The target, a recombinase from Eubacteriales (possibly just one domain of it): MSESIKAWAYSRIDAPEDSHGSLKHQDQQLCEYAEKMGFEVVGHSQDLAAAYSLDRPGLKALTDAVMEGKINSLLVMDSFRISLDLKKTAAYGAFLQSFGVRTYSPDQGMLAELSTLEETMKTGNNIQQTSE

The starting design, an 84-residue minibinder: MSEEERERRRRIRRLKRRITMLQMIIVGLYLMVFYTMYIIKMDKSLSEEEKRMLEEEIKMLEEEAEKFDRELEEVERELEEVSQ

The predicted pose of the binder on its target:
Amino acid sequence: MSESIKAWAYSRIDAPEDSHGSLKHQDQQLCEYAEKMGFEVVGHSQDLAAAYSLDRPGLKALTDAVMEGKINSLLVMDSFRISLDLKKTAAYGAFLQSFGVRTYSPDQGMLAELSTLEETMKTGNNIQQTSE
Amino acid sequence: MSEEERERRRRIRRLKRRITMLQMIIVGLYLMVFYTMYIIKMDKSLSEEEKRMLEEEIKMLEEEAEKFDRELEEVERELEEVSQ
């Protein structure tokens, strides 16, 4: 096994009653997924913050790890952990892709909307397609 | 099909193209922000003055992205109205 998947586990809630549970619960689920899939979790970070700004400490730690080349995988409960603003999520997804970082969730496997630019833009365009 | 209906469909297509273009511009601007942040973090030869100039560039890029985001919202509203 010369190639390993080095993962970062990122959790975020904006209230204690988040649908994915507490920050500790989310991190536990991400680590269980990583163990199941054989991913090496090399870092964790968390945020208690609203989803619209990308300016938050836990996400900054993740971003630094990406830029430093320390990881090739991101674990989140869903894409909304990054942002509820689809354009910001698309930009972050493209950023991850440019560093070779794929995004996974325990319930969905690889998240196409953060792992390929086409799917990221498709998520942002869903409203347009209902106008036919 | 009437000429009025044909023109409405053409307008819808133009609006959809405009929306896609604006989305790509906004994504591109945020990618430039991330690239500039990468330069600030990784280029050890930067003086403090140069870092400050790049931080101002980030602010300008974010403001430009917000400008296009407001235009995108206007175009999205227009598409919704025409599509009813």

The site was largely helical. Target residues A91, Y92, A94, F95, F99 and M67 formed a hydrophobic surface that met the binder's first helix. Around it lay the target's acidic D64 and E68, basic K87 and K88, and polar N125 and Q128. All structures and changes in binding described here were computed, not measured. Each step began from the baseline, the best design up to that point.

The first step, Y38L, replaced a binder tyrosine that lay against target M67 and F99. In this variant, the predicted interaction with the target was weakened. No reliable bound arrangement emerged. Leucine is shorter and may have been unable to span the gap that the ring filled.

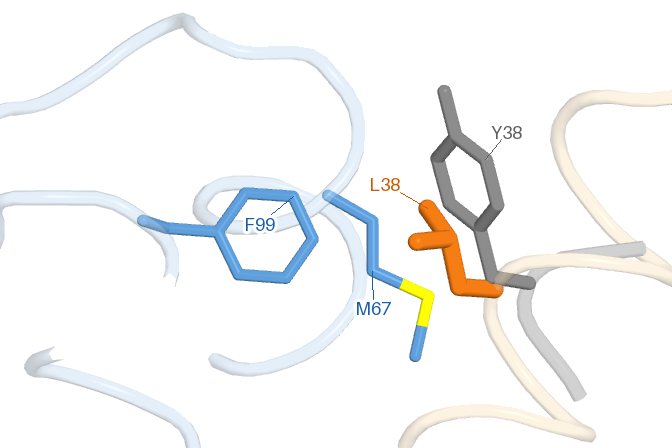
Y38L beside target M67 and F99, with the old side chain gray, the new one orange and target residues blue. These views use one predicted model apiece and draw its polar contacts as dashes; the text follows the consensus of the predictions, so the two can differ.

Next came F34M, at a binder ring resting on target A91, Y92 and F95. The result was likely a poorer binder than the baseline, and its placement was uncertain. Methionine is hydrophobic but slender and flexible, so it perhaps filled this spot less firmly.

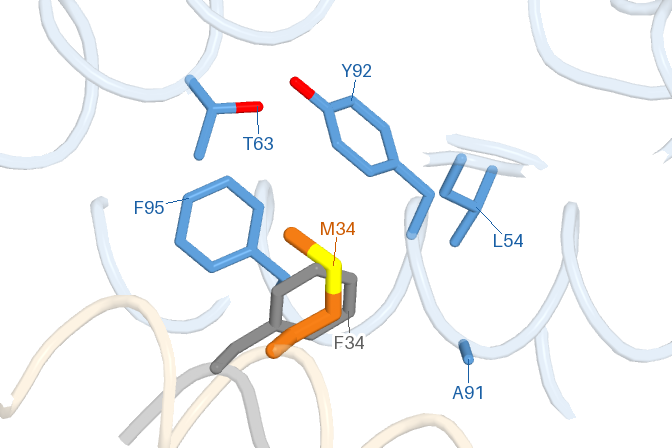
F34M with target L54, T63, A91, Y92 and F95.

In Q23L/Y35F, the binder's outgoing glutamine had hydrogen-bonded to target N125 and the backbone of G124, while the tyrosine had no steady partner. I'd call the pair a predicted winner for binding, and it became the baseline. L23 packed against target K87, T120 and M121, and F35 reached F95. Binder M24 also met M121, while Y30 lost touch with A91. Added hydrophobic contact may have outweighed the lost hydrogen bonds, but neither substitution could be credited alone.

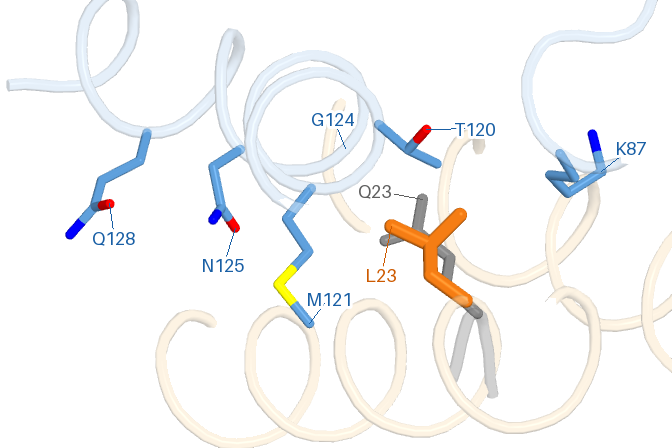
Q23L with target K87, T120, M121, G124, N125 and Q128.

L23Q/L79W restored the glutamine, removing the leucine that lay on target K87, T120 and M121, and enlarged a second-helix residue with no steady target contact. For this variant, the modelled interface bound better, so the baseline now carried Y35F/L79W. Q23 only grazed target K87, and W79 only grazed Q128. Such faint contacts did not explain the gain, though leucine was evidently not required at 23.

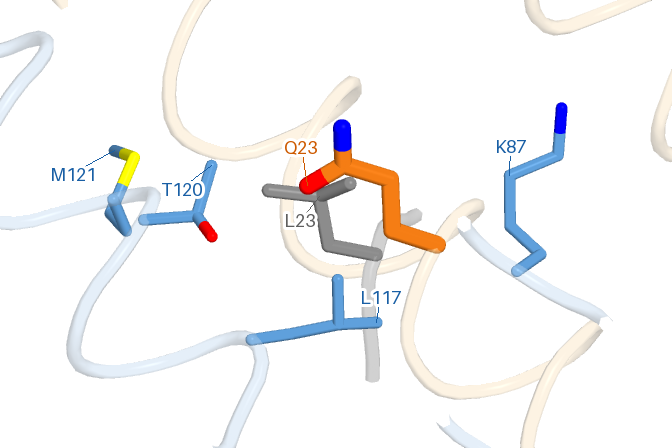
L23Q with target K87, L117, T120 and M121.

F34Y/L72V altered the binder ring lying on target L54, A91, Y92 and F95, along with a leucine touching K87. The predicted interaction was greatly weakened. Y34 kept its other neighbours but lost A91, and V72 no longer reached the target, although binder Q23 now packed against K87. A hydroxyl in hydrophobic surroundings, the shorter reach of valine, or both could have been responsible.

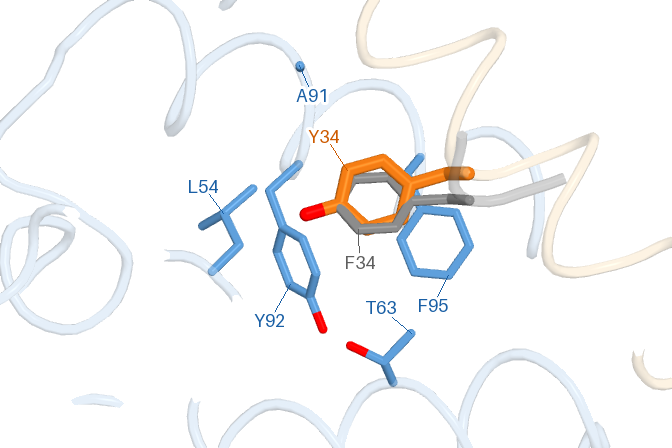
F34Y with target L54, T63, A91, Y92 and F95.

Y30F/F35Y removed a hydroxyl from the binder ring against target K88 and returned one to the ring against F95. This was likely a far poorer binder than the baseline, with no dependable docking. Tyrosine may suit the charged border and phenylalanine the hydrophobic patch, but the two effects were not separated.

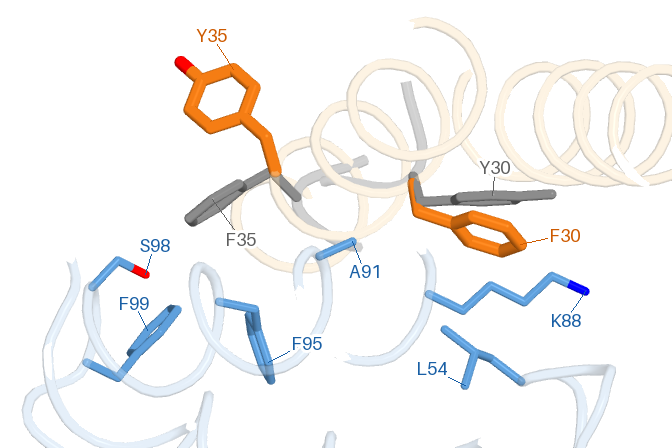
Y30F/F35Y with target L54, K88, A91, F95, S98 and F99.

D69A removed a second-helix carboxylate that formed a salt bridge with target K87 while also sitting near the like-charged D85. I'd call it a heavy loser for predicted binding. The binder could no longer be placed with confidence. The attraction to K87 apparently mattered more than any repulsion from D85.

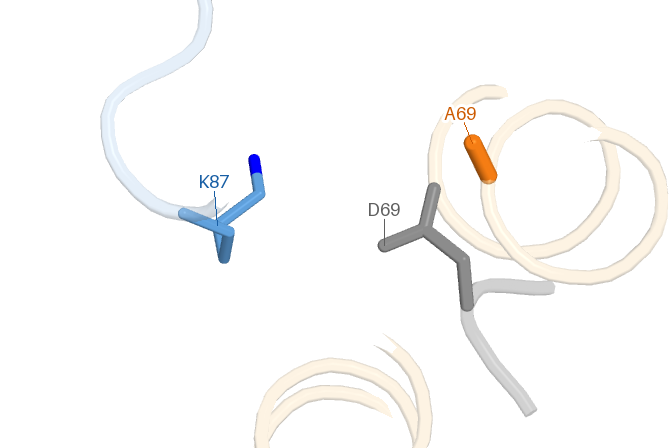
D69A beside target K87.

F34A cut the binder ring on target L54, A91, Y92 and F95 down to a methyl group. The modelled interface bound far worse, and no convincing complex formed. Alanine probably left a hollow in the middle of the hydrophobic contact.

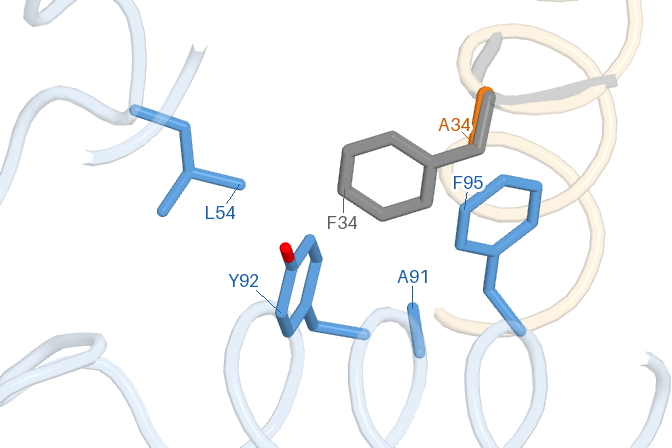
F34A, laid onto the baseline's pose, with target L54, A91, Y92 and F95.

V27E/F34Y changed that same ring together with a binder valine nestled against target K87, A90 and A91. In this variant, the computed interaction was sharply weakened, and the binding position was unresolved. Burying a carboxylate against alanines is usually costly, even with a lysine nearby. F34Y had already appeared in one unfavorable pair, however, so the glutamate could not take all the blame.

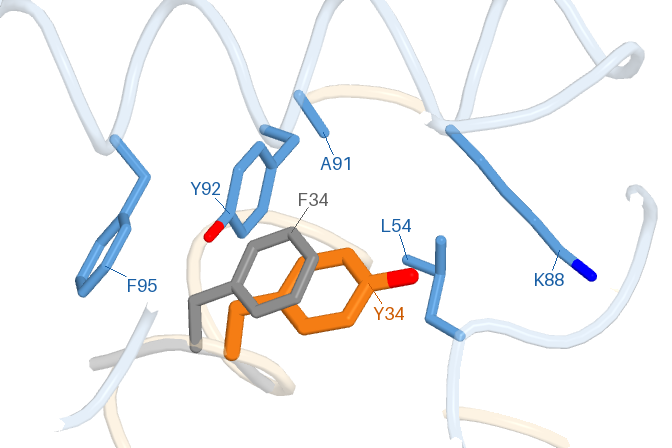
F34Y, laid onto the baseline's pose, with target L54, K88, A91, Y92 and F95.

K16M/F34M paired methionine in place of the ring at 34 with the replacement of a binder lysine that just brushed target Q128. It was likely a much poorer binder than the baseline, and its contacts could not be trusted. The direction agreed with F34M alone, leaving the role of K16M unknown.

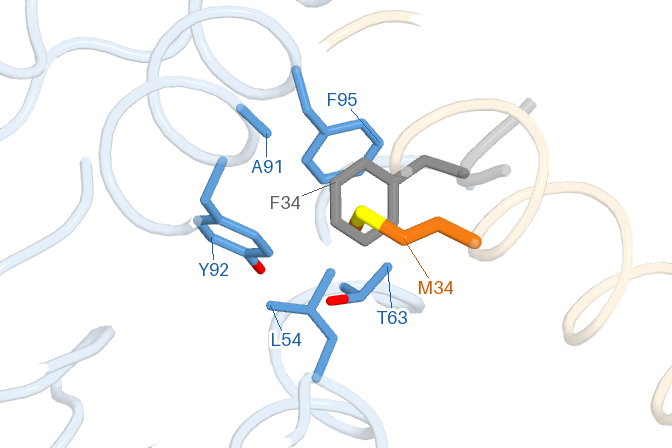
F34M with target L54, T63, A91, Y92 and F95.

In L31F/Y38L, the binder's leucine had rested on target A94 and F95, and its tyrosine on M67 and F99. I'd call this a loser for predicted binding by a wide margin. No well-defined complex resulted. Y38L had been unfavorable by itself, and a ring at 31 may also have crowded the target helix.

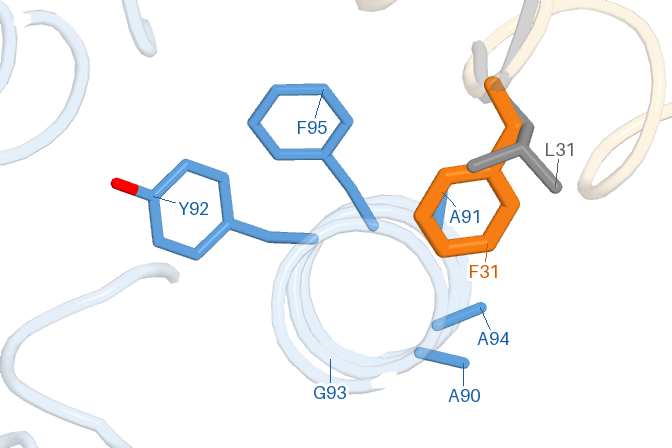
L31F, laid onto the baseline's pose, with target residues A90 through F95.

K41M/L72V replaced a binder lysine that lay along target M67 and formed salt bridges with D64 and E68, and also shortened the leucine touching K87. For this variant, the interface was predicted to bind far worse, with no settled orientation. Methionine can mimic lysine's hydrocarbon stem but not its charge, so lost salt bridges were a plausible cause. L72V, seen in an earlier unfavorable pair, may have contributed.

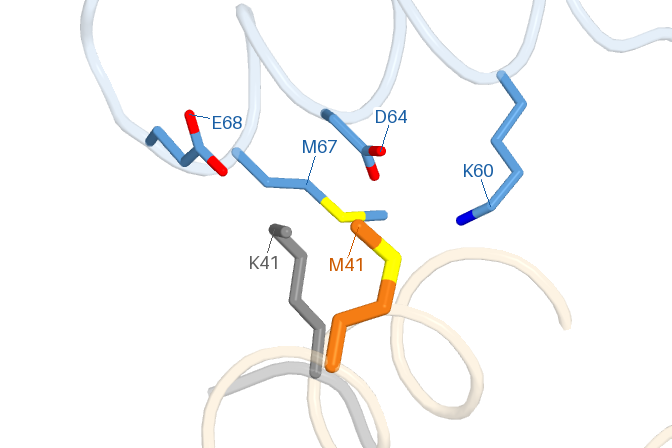
K41M, laid onto the baseline's pose, with target K60, D64, M67 and E68.

F34L put a branched aliphatic side chain in place of the binder ring on target L54, A91, Y92 and F95. The predicted interaction was strengthened, and F34L joined Y35F/L79W in the baseline. L34 gave up L54 but held A91, Y92 and F95, while binder T20 gained a hydrogen bond to target N125. Aromaticity was thus dispensable. Leucine, bulkier than alanine and less flexible than methionine, may have filled the space while letting the helix settle more closely than a ring did.

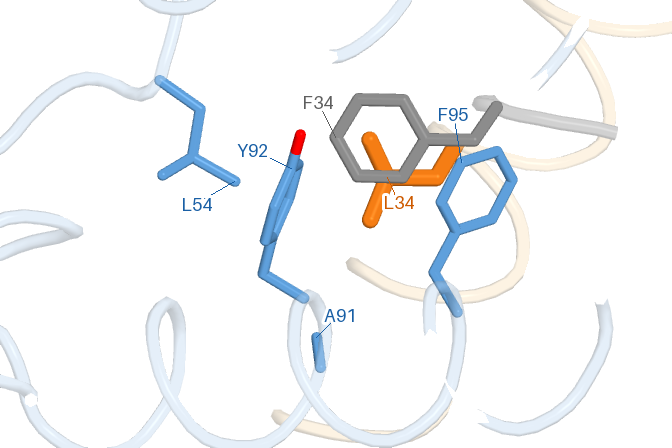
F34L with target L54, A91, Y92 and F95.

E76V/V82A changed two second-helix residues, neither in steady contact with the target. This was likely a poorer binder than the baseline. The new residues made no steady contact either, yet binder T20 lost its hydrogen bond to target N125, and F35 lost S98. Any effect was presumably indirect, perhaps because valine favors a helix less than glutamate does.

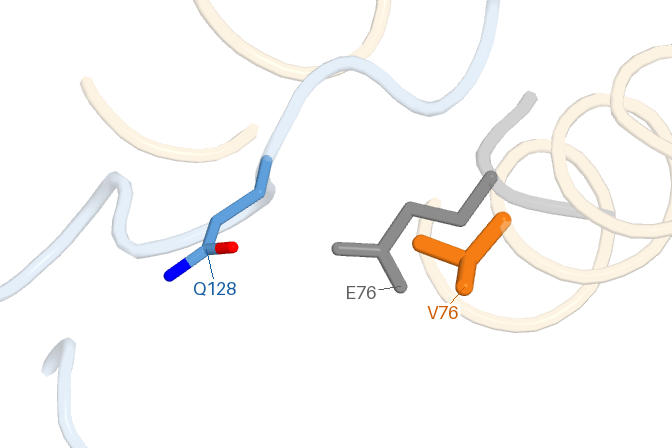
E76V near target Q128.

R52K/E76V likewise involved binder positions without steady target partners. I'd call it a loser for predicted binding. Neither replacement engaged the target, while binder K16 slipped from target Q129 and the hydrogen bond from T20 to N125 again disappeared. The repeated loss cast suspicion on E76V, although it was never tried alone.

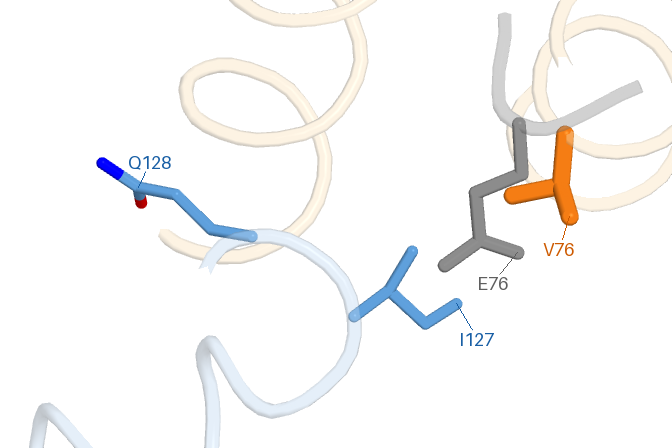
E76V near target I127 and Q128.

F35I replaced a binder ring that by then lay across target F95, S98 and F99. The modelled interface bound worse. I35 made no steady contact, and binder L31 and L34 both lost target A91, although M24 picked up M121. Isoleucine probably lacked the reach and flat face of phenylalanine. Since tyrosine had also made no steady contact here, an unsubstituted ring seemed the best fit.

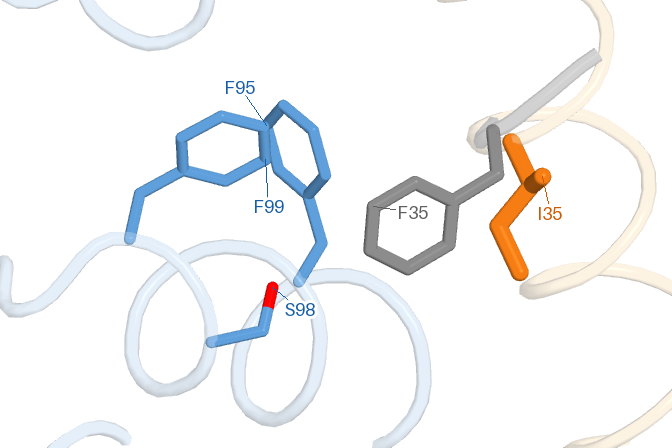
F35I with target F95, S98 and F99.

The best design overall was F34L/Y35F/L79W, which had a confidently modelled interface and was predicted to bind far better than the start.

Its sequence: MSEEERERRRRIRRLKRRITMLQMIIVGLYLMVLFTMYIIKMDKSLSEEEKRMLEEEIKMLEEEAEKFDRELEEVEREWEEVSQ

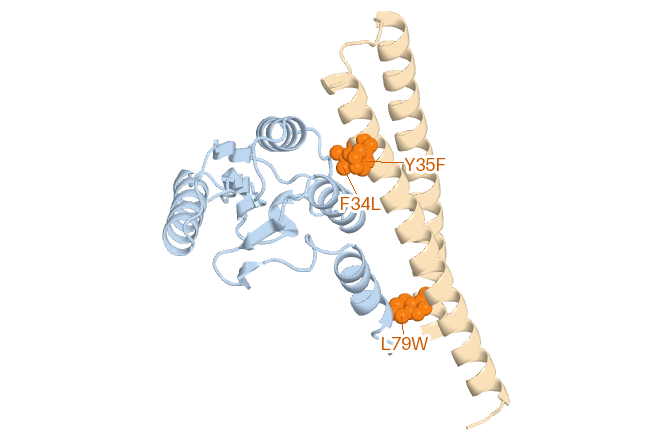
The final complex, with the target pale blue, the binder pale orange and side chains that differ from the start as orange spheres.

For this target, the predictions favored a hydrophobic helix face held between charged anchors. Binder V27, L31, L34 and F35 covered the target surface from A90 to F99, and Y38 extended the contact to M67. The clearest preferences were leucine at 34, phenylalanine at 35, tyrosine over leucine at 38, and an acidic residue at 69 facing target K87. Evidence from paired substitutions also supported keeping a small hydrophobe at 27, tyrosine at 30 against K88, leucine at 31 and 72, and a positive charge at 41 facing D64 and E68. At the rim, binder K16, T20, Q23 and W79 met target Q129, N125, M121 and Q128/T130, respectively, though their individual worth was not established.

The predictions argued against alanine or methionine at 34, isoleucine at 35 and removal of the charge at 69. More tentatively, they discouraged adding hydroxyls or charges to the hydrophobic center, and placing valine at 76, even though that position made no steady contact with the target.